Researcher: How does a small protein grip a surface that mixes greasy loops, an exposed strand and scattered arginines? That is the problem posed by CheD, a probable bacterial chemoreceptor glutamine deamidase.

The target sequence is MKSTSSRKTGTSSSSATPRKNRIDETPRHFLLPGTIFVHPEEHLVTTVLGSCVAVCLWDRATGIGGINHYMLPLWNGEGLPTPRYGNIAIDLLIRRMTEFGCQPKGLVAKVFGGANLLPGTGMYAIGDRNTRLARRVLDGLDIPIVSEETGGSNGRRIIFNTASGVVYLRKDTTKD

The starting minibinder is MTDEDLERIIKKASEIFEKAKEAGLDPEKVAEALSEILAYAFPAKPESDGGDPNFNPDNPGSFSEV

The two are predicted to dock like this:
């Protein structure tokens, strides 16, 4: 559809009213491992989690959400401090959200992933380590975790609505 | 990638972890490396860069709201 709104091509009368975020027009984003996403406008953000953890932060006052997807727990000072590490990813996510006017004390969190995909790793299980890091960092910042689906041996797909704060979860349950 | 392919890769990665440990490599470093590799191999690629185009929040299908 062409409309006089600035969205496509110019001069259609059907878009004189402001458009609501419709499902077919809500922007979608696929979040890759080691990256973060924050945007002032509503997005449906998809990510797939094995041993990685996603932290979804949401601020009701602004209606702004953000999400990361980190792969390893604590950056220990070796190499570049990128969002592939949990402590870096959570700090960066909060900083990006405050740049859009969110206040850290107004944030709530949802935490997903952290499966243990490699049998026999024992104390070296990365999924458990990633999960524990999220809990420790968020607790230390007084950011409440209001939903958590972590651990186990199966991957997860999540879709985060950044405006509503709702997460849609599907677990891969082919293993018993 | 199929679920069977992914399971085969995971089984091979577990075998590599055990052999690397037997060879005296640092098991923490080996587990980190294998987990990073799996993170890139494990996520299902989208049909496009724009997430899941078939997902509808009004009819979420097999997704649970959490």
């Amino acid at each position: 559809m062409k409309s006089t709104s600035s969205r496509k091509t110019g001069t259609s009368s059907s878009s004189a009213t402001p458009r609501k975020n419709r499902i077919d027009e809500t922007p979608r984003h696929f979040l890759l491992p080691g990256t973060i996403f924050v945007h002032p406008e509503e997005h449906l953000v998809t990510t797939v989690l094995g041993s990685c953890v996603a932290v979804c932060l949401w601020d009701r006052a602004t209606g702004i959400g953000g999400i990361n997807h980190y792969m390893l727990p604590l950056w220990n000072g070796e190499g570049l401090p990128t969002p592939r590490y949990g402590n870096i990813a959570i700090d960066l996510l909060i900083r990006r959200m405050t740049e859009f006017g969110c206040q850290p004390k107004g944030l709530v969190a949802k935490v997903f992933g952290g499966a243990n995909l490699l049998p026999g790793t024992g104390m070296y299980a990365i999924g458990d380590r990633n999960t524990r890091l999220a809990r420790r960092v968020l607790d230390g910042l007084d950011i409440p975790i209001v939903s958590e689906e972590t651990g186990g041996s199966n991957g997860r797909r999540i879709i985060f609505n950044t405006a509503s704060g709702v997460v849609y979860l599907r677990k891969d349950t082919t293993k018993d | 990638m199929t679920d069977e392919d992914l399971e085969r890769i995971i089984k091979k990665a577990s075998e590599i972890f055990e052999k690397a440990k037997e060879a005296g490599l640092d098991p923490e470093k080996v587990a980190e490396a294998l987990s990073e590799i799996l993170a890139y191999a494990f996520p299902a690629k989208p049909e496009s860069d724009g997430g899941d185009p078939n997902f509808n929040p009004d009819n979420p299908g097999s997704f649970s709201e959490v």

Modeller: The binder offers two helices, a loop and a short terminal strand. Every structure and outcome here comes from prediction, with nothing measured in a lab. Each design is compared with the reference, the best one so far.

Researcher: What about F to M at position 42, in the second helix, and E to K at position 65, in the strand?

Modeller: Predicted affinity increases, making this the reference. The binder's flexible M42 keeps target V48, L49, G50 and L117 but leaves G155. K65 lies against target V166 and Y168, as the glutamate did. Binder P43 gains target F30, though neither swap can be credited alone.

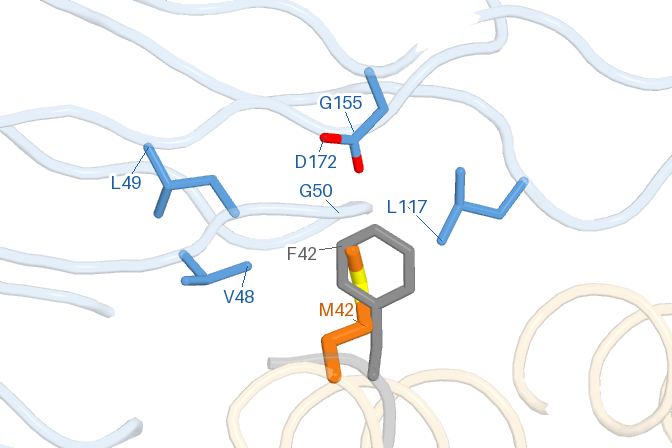
F to M at position 42 near target V48, L49, G50 and L117, with the old side chain gray, the new one orange and target residues blue. Each close-up shows one of several predicted models, with close polar atoms joined by dashes; the text counts only contacts that most of the models share.

Researcher: Next, M to Q at position 42, with G to I at position 51 and D to S at position 52 in the loop?

Modeller: This is predicted to bind worse. Q42 hydrogen bonds to the target's G50 backbone but loses L49 and L117, perhaps a poor trade in greasy surroundings. I51 adds packing around target L44 and I159, and S52 keeps the backbone bond to target R28.

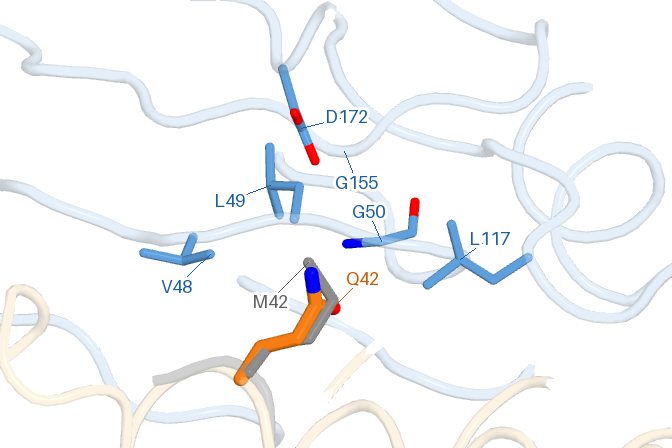
M to Q at position 42, near target V48, L49, G50 and L117.

Researcher: And F to V at position 17, in the first helix, with P to E at position 27, in the second?

Modeller: The calculation strongly disfavors them, and cannot place the binder reliably. F17 rested on target T121 and P27 on target Y124. Shrinking one and charging the other may weaken the hold on that loop.

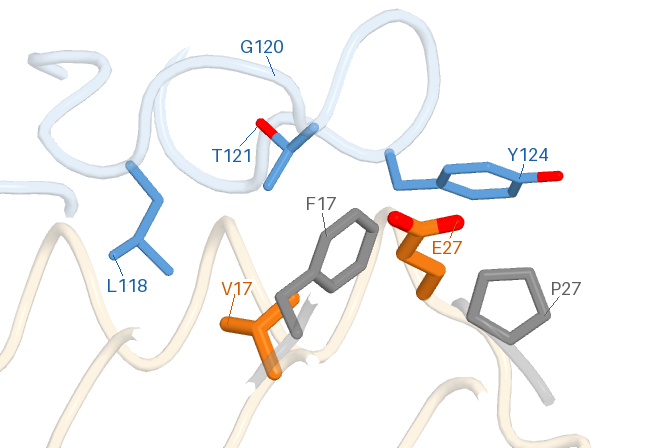
F to V at position 17 and P to E at position 27, overlaid on the reference pose near target T121 and Y124.

Researcher: How about A to S at position 31, Y to F at position 40 and P to D at position 53?

Modeller: The prediction is essentially unchanged, so the reference stays. In the second helix, S31 trades target I126 for packing and a hydrogen bond at Y124. F40 keeps target P33 and M71, suggesting the hydroxyl is dispensable. The backbone of loop residue D53 bonds to target R28, without net benefit.

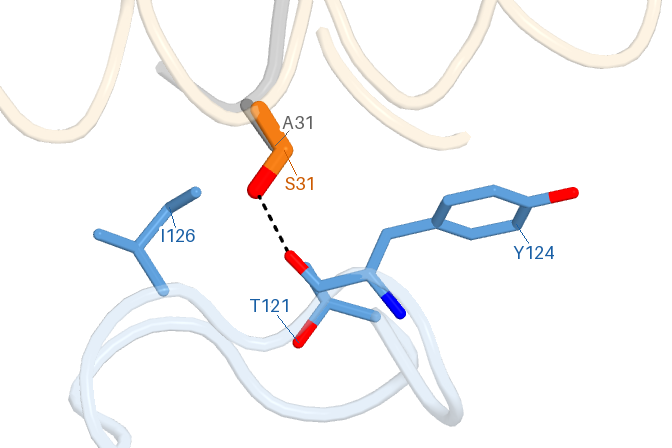
A to S at position 31, near target Y124 and I126.

Researcher: What of E to Y at position 32, in the second helix, and S to W at position 62, in the loop?

Modeller: Predicted affinity decreases sharply, and the pose becomes uncertain. E32 touched target L72 and I126 and formed a salt bridge with R129, which tyrosine cannot replace. Tryptophan might also crowd target R170, where the small serine sat.

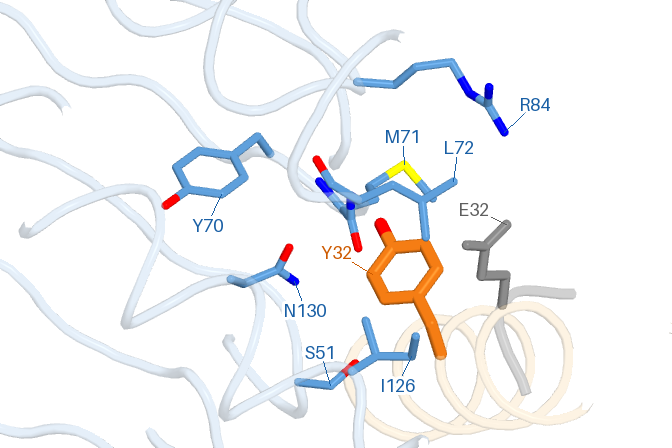
E to Y at position 32, overlaid on the reference pose near target L72 and I126.

Researcher: Then E to L at position 32, M to K at position 42 and F to M at position 55?

Modeller: The design comes out far behind, with no dependable pose. Again the acid facing target R129 is gone. Lysine also brings charge toward target V48 and L117, and the binder's loop loses the ring that covered target L44, I159 and Y168. Any of these could contribute.

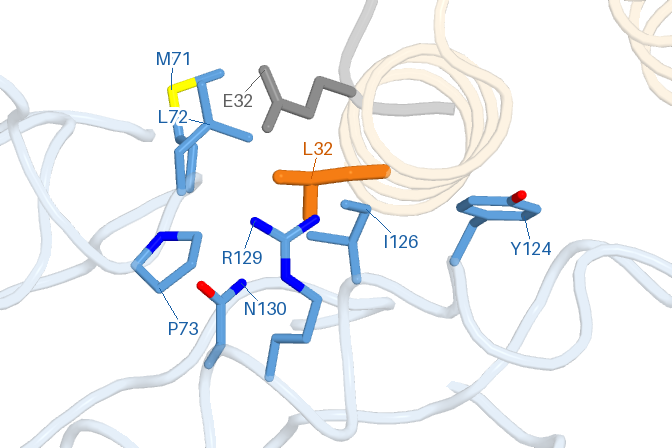
E to L at position 32, overlaid on the reference pose near target L72, I126 and R129.

Researcher: What happens with A to L at position 13, P to F at position 27 and K to Y at position 65?

Modeller: They are predicted to destabilize the complex greatly, leaving its arrangement unclear. In the first helix, A13 only grazed target L118, while P27 met target Y124 and K65 met V166 and Y168. Added bulk may fit poorly, but the contacts identify no culprit.

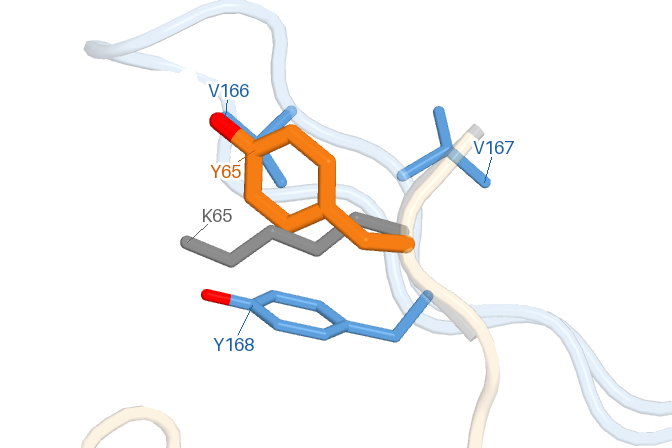
K to Y at position 65, near target V166, V167 and Y168.

Researcher: And E to D at position 7, L to H at position 38 and F to L at position 63?

Modeller: These are disfavored by the calculation. The first helix loses its faint touch on target K175. In the second, the more polar H38 shifts from target L118 to L117, and binder L34 loses L118 too. In the strand, L63 no longer reaches target R157. Thinner hydrophobic coverage is a plausible cause.

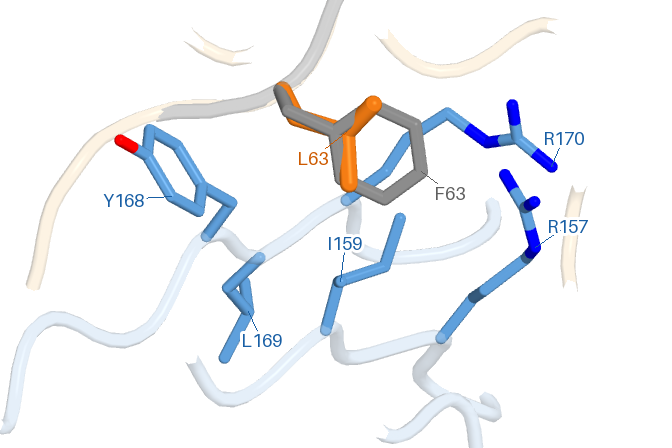
F to L at position 63, near target R157, I159, Y168 and R170.

Researcher: How do E to A at position 28, L to R at position 34 and D to W at position 52 fare?

Modeller: The binder is predicted to bind much worse. In the second helix, A28 loses the salt bridge to target R129, and R34 puts a charge beside greasy target L118. W52 adds packing on target R28, L44, V45, T46 and I159, so extra contact alone does not rescue the design.

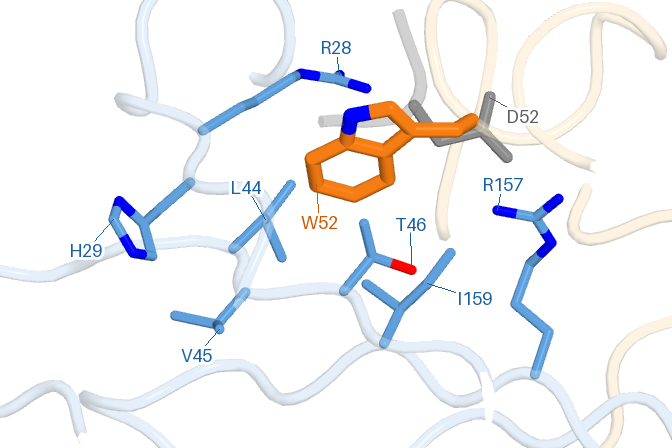
D to W at position 52, near target R28, L44, T46 and I159.

Researcher: Consider E to S at position 18, E to D at position 36 and A to D at position 39.

Modeller: Predicted affinity decreases steeply. S18 loses a marginal contact with target G120. In the second helix, the shorter D36 keeps its salt bridge to target R84 but loses M71 and L72. D39 leaves target P33 for S51 and C52, and its hydrogen bonds to S51 may not repay the cost of burying a charge.

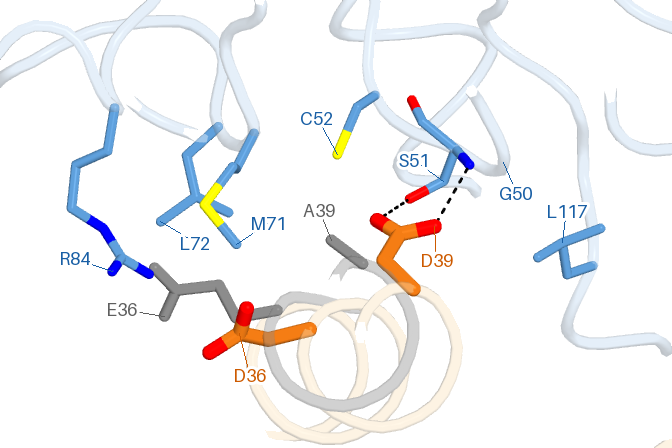
A to D at position 39 and E to D at position 36, near target S51, C52, M71 and R84.

Researcher: What about M to F at position 42, P to V at position 43 and G to F at position 51?

Modeller: This comes out ahead in the prediction and becomes the reference. The restored F42 regains target G155. V43 keeps target F30 and P33 while releasing V48. Where glycine made only glancing contact, F51 lies against target R28, H29 and F30. Broader nonpolar coverage may explain the joint gain.

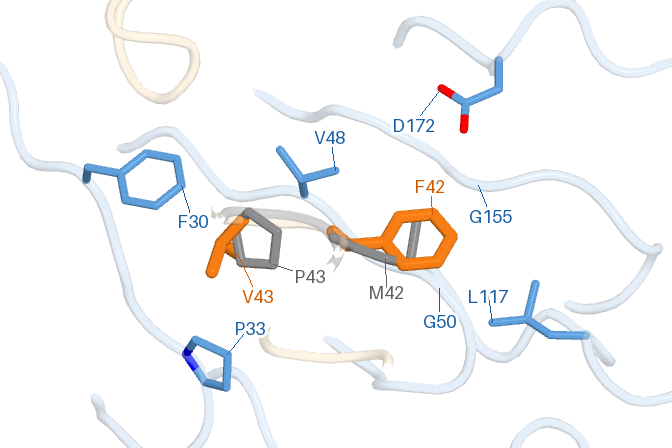
M to F at position 42 and P to V at position 43, near target F30, P33, V48 and G155.

Researcher: And S to R at position 14, P to A at position 46 and F to Y at position 51?

Modeller: They are predicted to stabilize the complex, and all carry into the new reference. From the first helix, the long R14 hydrogen bonds to the target's L117 backbone and lies along L118 and P119, which serine only brushed. Binder F17 and E18 gain P119 too. A46 meets target F30 and V48, where proline had no steady contact, while Y51 retains only F30.

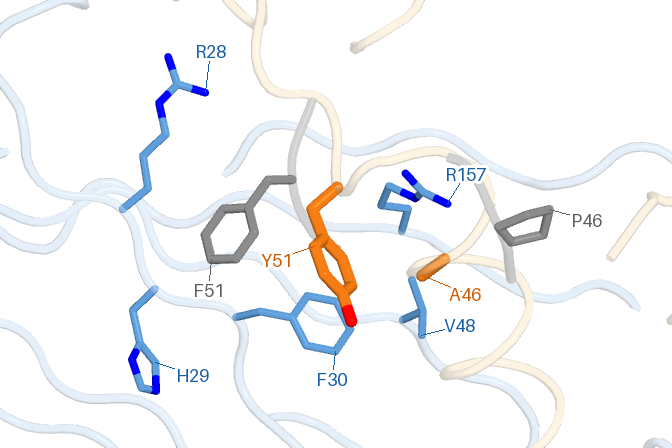
F to Y at position 51 and P to A at position 46, near target F30 and V48.

Researcher: Next, A to K at position 13, L to F at position 38 and P to K at position 57?

Modeller: The design falls far behind in the prediction. K13 settles on target L118, and K57, in the loop, adds a salt bridge to target D24. But F38 loses target L117, R14 loses its hydrogen bond there, and binder F17 and E18 leave P119. That loosened grip probably outweighs the additions.

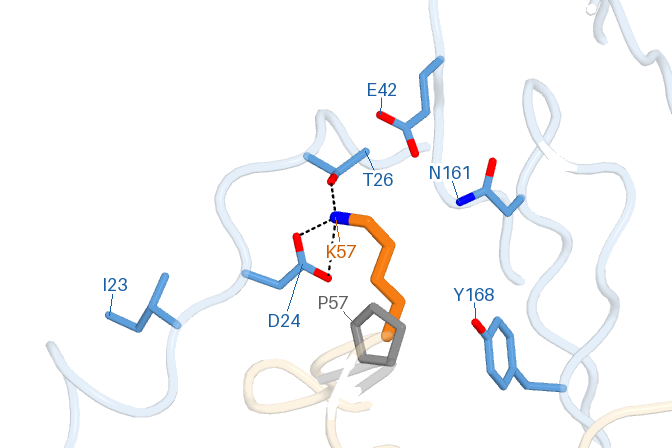
P to K at position 57, near target D24, T26 and Y168.

Researcher: What of Y to F at position 51 and K to E at position 65?

Modeller: Predicted affinity holds about level, and the reference stands. Either ring touches target F30, and either long side chain lies along target V166 and Y168. Unless the effects cancel, neither the hydroxyl nor the sign of the charge matters much.

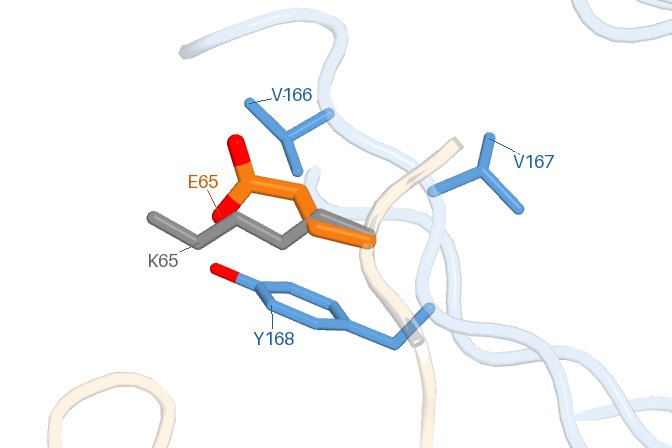
K to E at position 65, near target V166 and Y168.

Researcher: How about S to T at position 35, L to Y at position 38 and F to Y at position 63?

Modeller: This is predicted to bind worse. In the second helix, T35 keeps target I126, while Y38 adds L118 and a hydrogen bond to the L117 backbone. Y63 keeps the phenylalanine's partners. However, binder E36 loses target L72, Y40 loses M71 and D52 loses R28, so extra bulk may be nudging the helix aside.

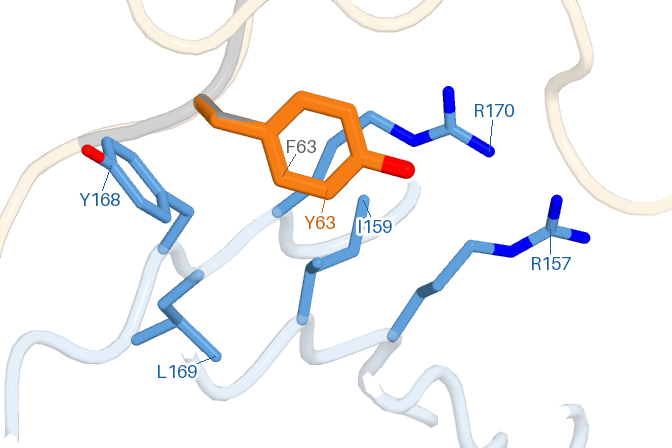
F to Y at position 63, near target R157, I159, Y168 and R170.

Researcher: And F to Y at position 42, F to Y at position 63 and S to E at position 64?

Modeller: The calculation is roughly indifferent, so the reference is kept. Both tyrosines preserve the old ring contacts, and E64 still pairs with target L169 through backbone atoms. Y63 appears tolerated, which points toward position 35 or 38 for the previous decline.

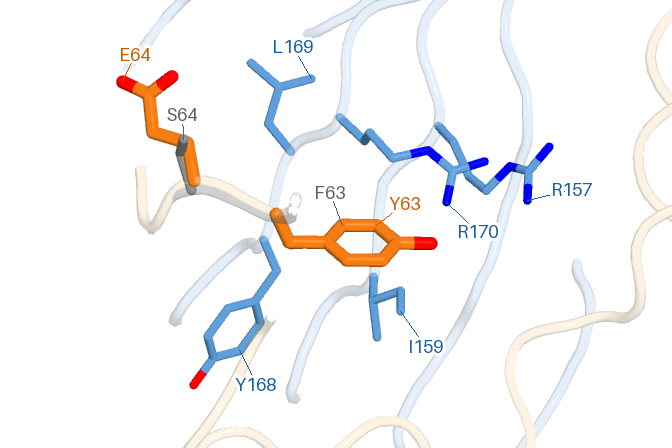
F to Y at position 63 and S to E at position 64, near target Y168, L169 and R170.

Researcher: What about F to Q at position 17, E to Y at position 18 and D to S at position 49?

Modeller: Predicted affinity decreases. Q17 replaces ring packing on target L118, P119 and Y124 with a hydrogen bond to the P119 backbone, and Y18 loses P119. In the second helix, S49 gives up a salt bridge to target R157. Both kinds of loss could matter.

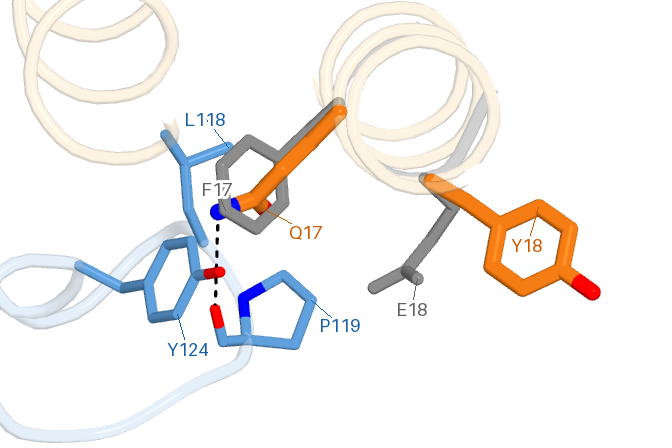
F to Q at position 17 and E to Y at position 18, near target L118, P119 and Y124.

Researcher: Which design is best overall?

Modeller: The one carrying R14, V43, A46, Y51 and K65, with F42 restored. It is predicted to bind far better than the start, with a confidently modelled interface.

Its sequence is MTDEDLERIIKKAREIFEKAKEAGLDPEKVAEALSEILAYAFVAKAESDGYDPNFNPDNPGSFSKV

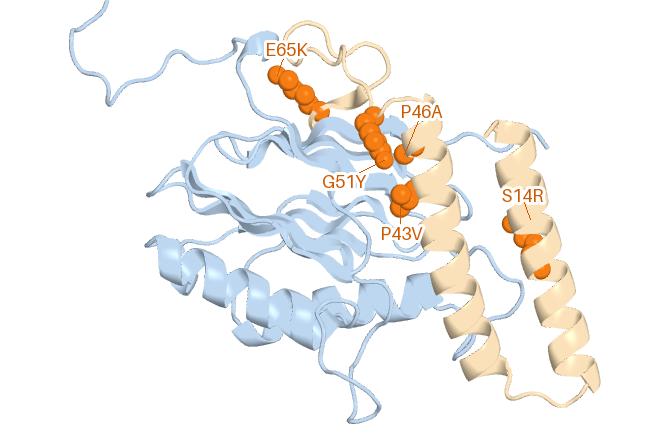
The final complex, with the target pale blue, the binder pale orange and side chains differing from the start as orange spheres.

Researcher: So what does this target want?

Modeller: With the caution that swaps came in groups, the predictions favor R14, F17 and L38 against the target's loop around L117 to P119, and a ring or methionine at position 42. They favor compact nonpolar residues at binder positions 43 and 46 and a ring at 51, around target F30. Binder acids face target arginines: E28 and E32 at R129, E36 at R84, and D49 and D52 at R157. Binder F55 and a ring at 63 cover target I159 and Y168, while positions 64 and 66 pair by backbone with the target's strand.

The predictions disfavor designs that remove those acids, put polar groups at positions 17, 34, 39 or 42, or replace P27 or L38. New hydrogen bonds rarely appear to make up for lost packing.